The binder covers a largely helical patch on a bacterial protein with a polymerase nucleotidyl transferase domain, where a tyrosine and an isoleucine lie among acidic side chains, with a short strand and loops alongside. The binder is a nanobody, numbered sequentially rather than by an antibody scheme. All structures and binding effects here are computed, and none has been measured.

Target sequence: MDKGLRGEPVIKEFKRRIEHRFPGELVRLLMFGSHARGEATADSDIDLLAVIRSEDWRRGDDIRDIGYELEIEHGLVLSTQVMSQQQYNGRKASGSTFLANVEREGIAV

Starting nanobody: EVQLLESGGGLVQAGDSLRLSCAASGRTFSLKIMGWFRQAPGKEREFVAAIFLKSGSTYYADSVKGRFTISRDNAKNTVYLQMNSLKPEDTAIYYCAAGDPRPKGRKSVEERFNYWGQGTQVTVSS

The target's helix presents D62, D65, Y68, E69, E71, I72 and E73. The nanobody's CDR1 meets it around D65 and Y68, CDR2 surrounds E69, and CDR3 reaches E71 and the loop residue D43. Each variant is built on the working design, the best so far, and mutations are always in the nanobody.

The first variant changes S to T at position 55 and S to N at position 57, two CDR2 serines that hydrogen-bond to the target's E69. With these mutations, binding is expected to stay level with the starting design, which remains the working design. Both new side chains keep the bond, and N57 also rests against E69, so the glutamate seems to accept various small polar donors.

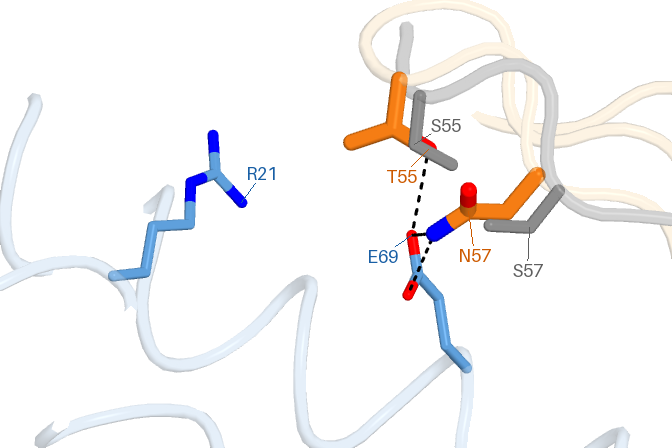
S to T at position 55 and S to N at position 57 near target R21 and E69, with old side chains gray, new ones orange and target residues blue. Only one of the repeated predictions is pictured each time, with dashes for its possible hydrogen bonds; a bond that most other predictions lack is treated as absent in the text.

Next come F to K at position 52 and R to Y at position 112. F52 lies against the target's Y68, E69 and I72, while R112 contacts Y68 and I72, forms a salt bridge with E71 and hydrogen-bonds to the L76 backbone. The computed outcome is negative for binding. No reliable pose emerges, and losing either the central ring or the salt bridge could be responsible.

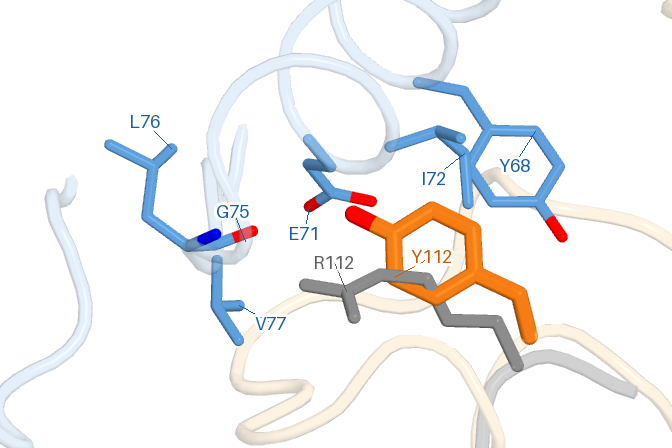
R to Y at position 112, overlaid on the earlier pose, with target Y68, E71, I72 and G75 to V77.

Another variant has K to S at position 32 and R to W at position 106. K32 forms a salt bridge with the target's D65, whereas R106 only grazes V77. Affinity is estimated to be lower than that of the working design. The nanobody cannot be placed with confidence, perhaps because serine cannot replace the charge pair or because tryptophan is awkward at the rim.

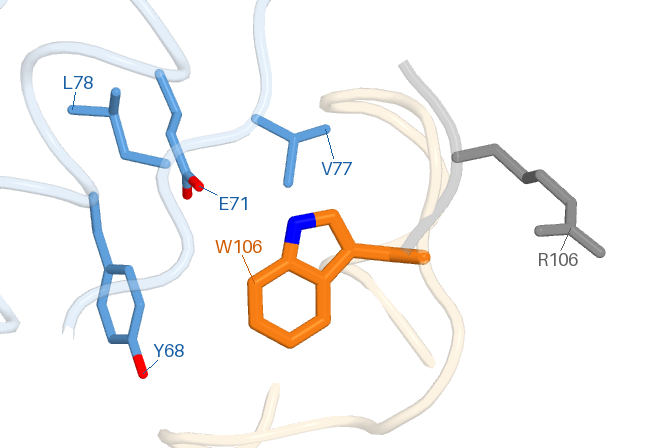
R to W at position 106, with target Y68, E71, V77 and L78.

Then we have Y to F at position 59 and P to F at position 101. Y59 hydrogen-bonds to the target's E69 and leans on I72 and E73, while P101 in CDR3 makes no lasting contact. Binding is expected to increase greatly, and this becomes the working design. F59 gives up the hydrogen bond but lies against all the same residues, and F101 now meets Y68, E71 and I72. Burying more of the helix's nonpolar face is a plausible reason, though the mutations share the credit.

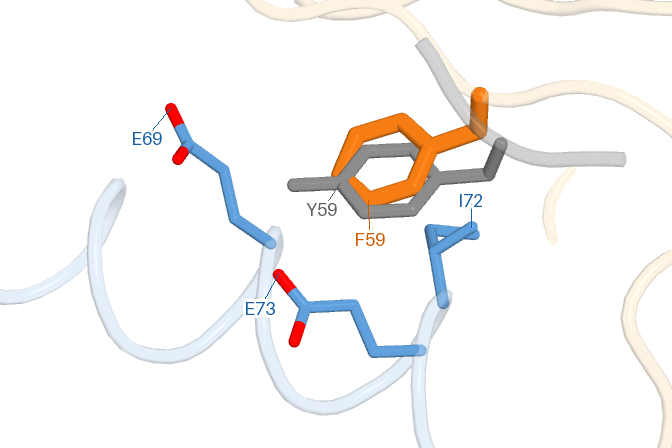
Y to F at position 59, with target E69, I72 and E73.

S to N at position 57 returns, now with S to T at position 108. S57 donates its hydrogen bond to the target's E69, and S108 has no steady partner. The calculation comes out positive for binding, and both mutations are carried forward. N57 keeps the bond and adds contact with E69, while T108 stays unengaged. That closer fit may help, but N57 brought no predicted gain with its earlier partner, so the cause is uncertain.

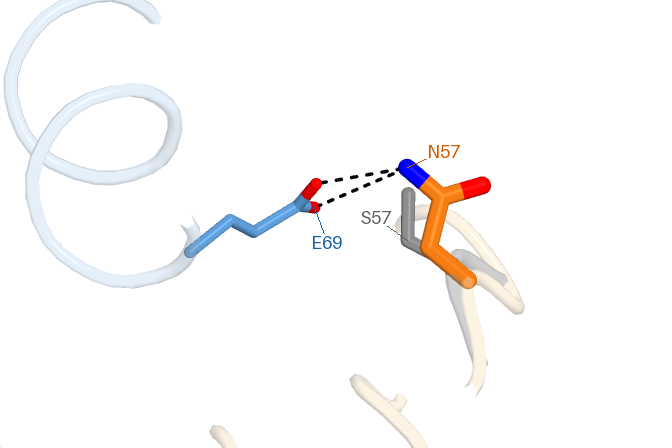
S to N at position 57, with target E69.

Within CDR3, the next variant changes R to A at position 106, which brushes the target's V77, and F to Y at position 113, which has no stable contact. Estimated affinity falls far below that of the working design. Neither new residue gains a partner. Elsewhere, the nanobody's R112 settles against E71, but its K32 leaves Y68 and its K107 leaves D43. The local contacts do not explain so large a loss.

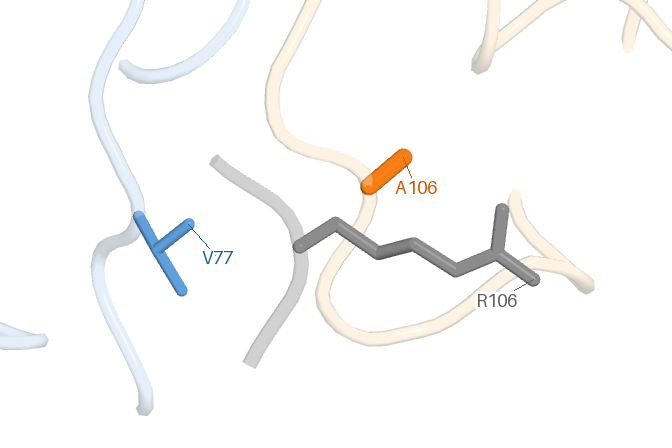
R to A at position 106, with target V77.

F to Y at position 59 is then paired with D to E at position 100. F59 sits against the target's E69, I72 and E73, and D100 makes no steady contact. Binding is expected to decrease sharply. The restored hydroxyl bonds to E69 and E73, but the ring leaves I72, the pose shifts and the nanobody's K107 loses D43. Those hydrogen bonds may be a poor trade for nonpolar contact, although E100, still unengaged, could also disturb CDR3.

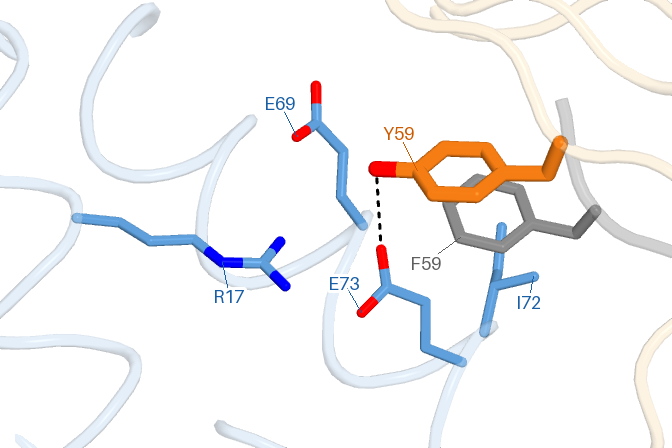
F to Y at position 59, with target R17, E69, I72 and E73.

The following variant takes F to L at position 59 and R to S at position 106, replacing the same ring and the arginine that skims the target's V77. The computed effect on binding is strongly negative. L59 keeps I72 and E73 but misses E69, and S106 remains marginal. The nanobody's F52 moves from Y68 toward E73, N57 loosens against E69, and K54 gains a salt bridge with D65. Leucine may support the CDR2 arrangement less well than a flat ring.

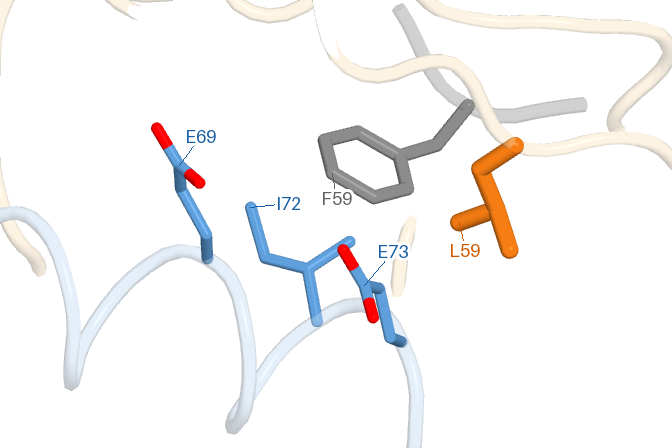
F to L at position 59, with target E69, I72 and E73.

In CDR2, F to K at position 52 is combined with N to H at position 57. F52 spans the target's Y68, E69 and I72, and N57 bonds to E69. Affinity is estimated to be much lower than that of the working design. No dependable pose is found, as in the earlier variant with K52. Lysine might seem suited to an acidic helix, but it probably cannot cover Y68 and I72 as the ring does.

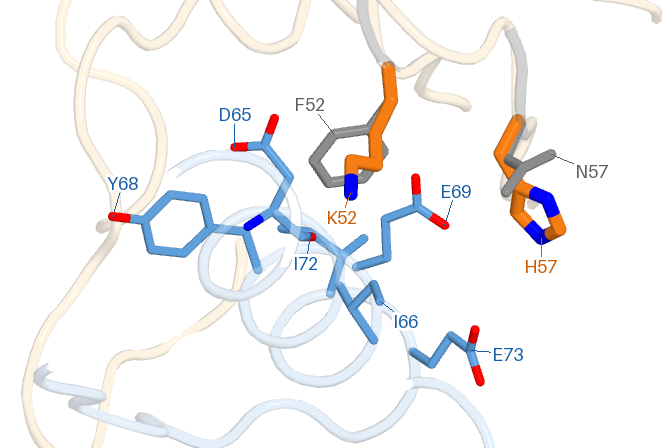
F to K at position 52 and N to H at position 57, overlaid on the earlier pose, with target D65, I66, Y68, E69, I72 and E73.

Next are K to R at position 32 and R to V at position 106. K32 pairs with the target's D65 and lies along Y68, while R106 is at the edge of V77. With this pair, binding is expected to drop steeply. R32 bridges both D61 and D65 but leaves Y68, and V106 stays peripheral. The nanobody's F52 and F101 also lose Y68, though R112 gains it, and N57 sits less closely on E69. The added charge pair apparently does not make up for uncovering the tyrosine.

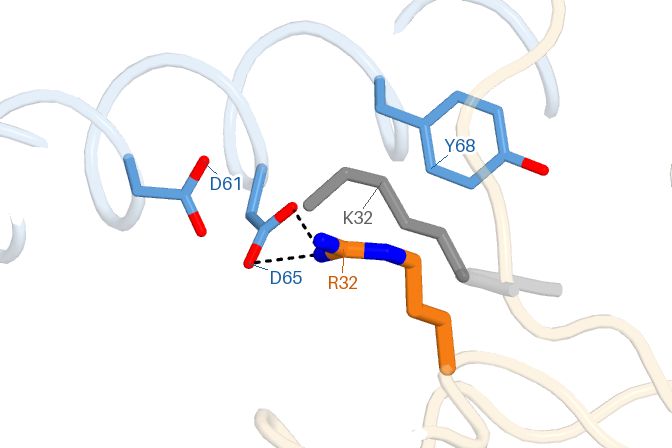
K to R at position 32, with target D61, D65 and Y68.

Then come I to V at position 33, which touches the target's I72, and P to N at position 103, which has no regular contact. The prediction is positive for binding, making this the working design. Neither new residue holds onto the target, but the nanobody's framework F47 and CDR3 F113 now reach I72, and V109 reaches G75. A smaller side chain and a freer loop may let these neighbours close in.

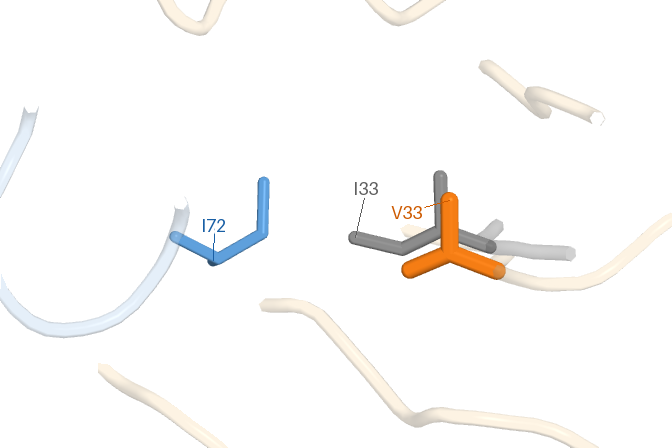
I to V at position 33, with target I72.

The next variant changes F to M at position 59 and F to Y at position 113. Both rings now touch the target's I72, and F59 also meets E69 and E73. Affinity is estimated to be far lower than the working design's. The pose shifts, M59 loses E69, and Y113 scarcely reaches I72. The nanobody's F47 leaves I72 and K32 leaves D61 and Y68, despite new contacts by K32 and R112. A flexible chain or an added hydroxyl could each unsettle the cluster around I72.

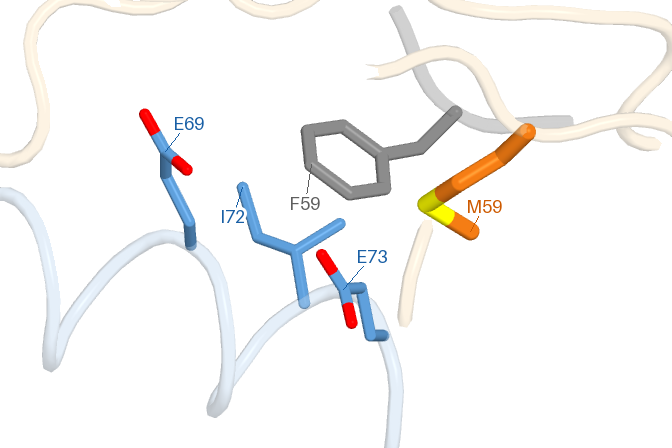
F to M at position 59, with target E69, I72 and E73.

At the rim, we have R to S at position 106 and T to L at position 108. Both old residues brush the target's V77, and R106 also grazes D45. Binding is expected to hold about level, so the working design stays. S106 skims L76 and V77, L108 has no steady contact, and the nanobody's F59 and V109 slip off I72 and G75, respectively. This tolerance of S106 hints that leucine at 59 caused the earlier loss, although the background differs.

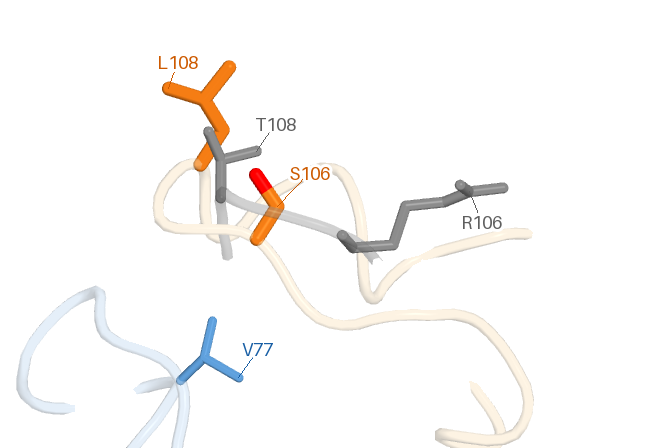
R to S at position 106 and T to L at position 108 near target V77, with the old binder overlaid on the new pose.

F to R at position 59 comes with F to W at position 101. F59 rests on the target's E69, I72 and E73, and F101 on Y68 and I72. The computed outcome is heavily negative for binding. The complex has no trustworthy pose, possibly because a charge beside I72 or a larger ring against Y68 is hard to accommodate.

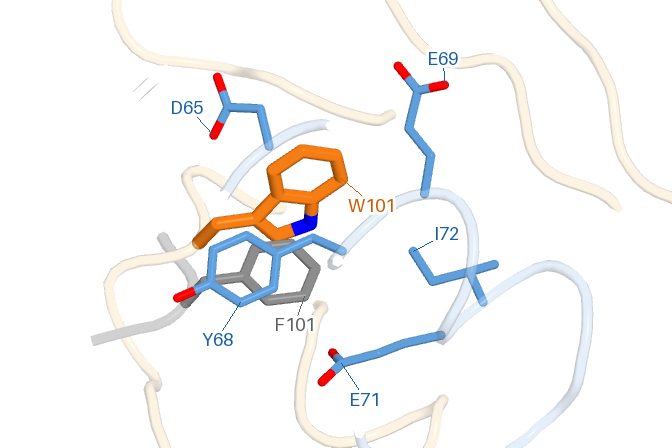
F to W at position 101, with target D65, Y68, E69, E71 and I72.

Methionine is tried through F to M at position 52 and R to M at position 112. F52 covers the target's Y68, E69 and I72, and R112 pairs with E71. Estimated affinity is lower than that of the working design. M52 contacts D65 and E69 instead, and M112 lies against Y68, E71 and I72 without a salt bridge. The nanobody's F101 and F113 lose I72, and K32 loses Y68. Nonpolar character alone seems not to replace the ring and the charge.

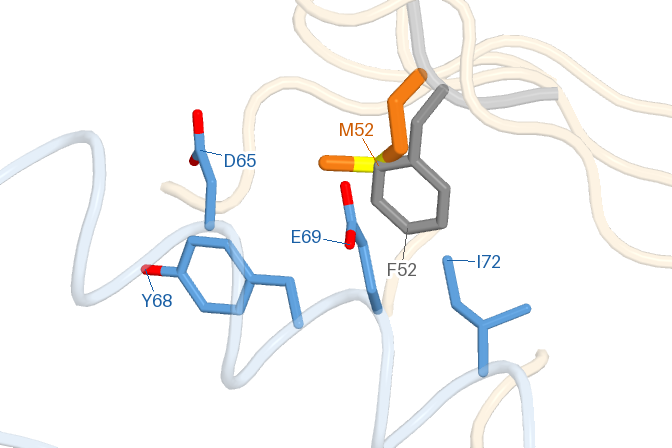
F to M at position 52, with target D65, Y68, E69 and I72.

Another variant has F to H at position 52, the ring over the target's Y68 and I72, and K to Y at position 107, which lightly touches D43 and V77. Binding is expected to decrease greatly. The pose is too uncertain to read. Histidine may be too small and polar here, though removing a positive charge near D43 could contribute.

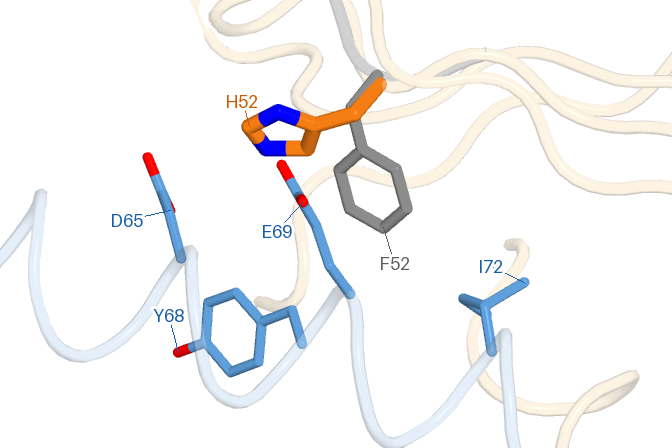
F to H at position 52, overlaid on the earlier pose, with target D65, Y68, E69 and I72.

F to H at position 52 is also combined with F to W at position 59, changing both CDR2 rings that meet the target's E69 and I72. The computed result is again strongly negative for binding. No convincing pose forms, which suggests that aromaticity is not enough and that size and polarity matter too.

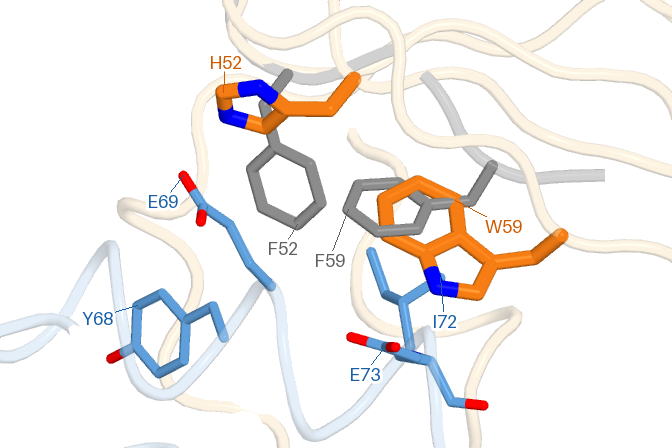
F to W at position 59 and F to H at position 52, with target Y68, E69, I72 and E73.

The best design overall carries V33, N57, F59, F101, N103 and T108. It is predicted to bind far better than the start, with moderate confidence in the modelled interface.

Final nanobody: EVQLLESGGGLVQAGDSLRLSCAASGRTFSLKVMGWFRQAPGKEREFVAAIFLKSGNTFYADSVKGRFTISRDNAKNTVYLQMNSLKPEDTAIYYCAAGDFRNKGRKTVEERFNYWGQGTQVTVSS

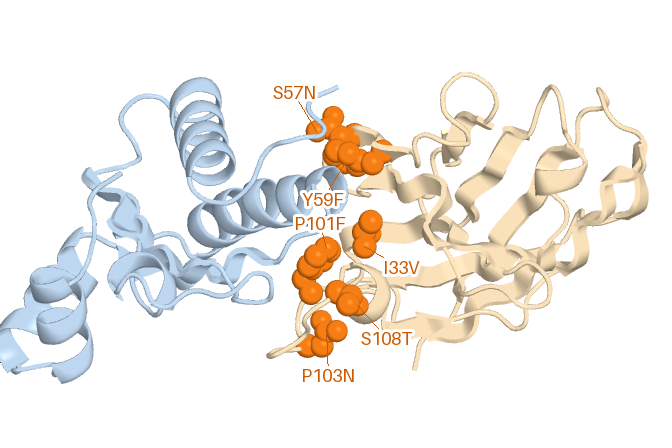
The final complex, target pale blue and nanobody pale orange, with side chains that differ from the start as orange spheres.

The predictions favor a nonpolar cover over the target's Y68 and I72, made by phenylalanines at nanobody positions 52, 59 and 101 and backed by F47, V109 and F113. Around it, they favor small hydrogen-bond donors at 55 and 57 for the target's E69, and positive side chains facing the other acids: K32 for D61 and D65, K54 for D62, and R112 for E71. Positions 106 and 108 contribute little direct contact and accept serine and leucine together.

The changes to avoid, on these predictions, are charged, polar, flexible or bulkier replacements for the central phenylalanines, including a hydroxyl at 59 or 113, and extra salt bridges or hydrogen bonds that come at the cost of covering Y68 and I72. Because every variant changes a pair of residues, these preferences are firmest at 52 and 59, where several different replacements point the same way.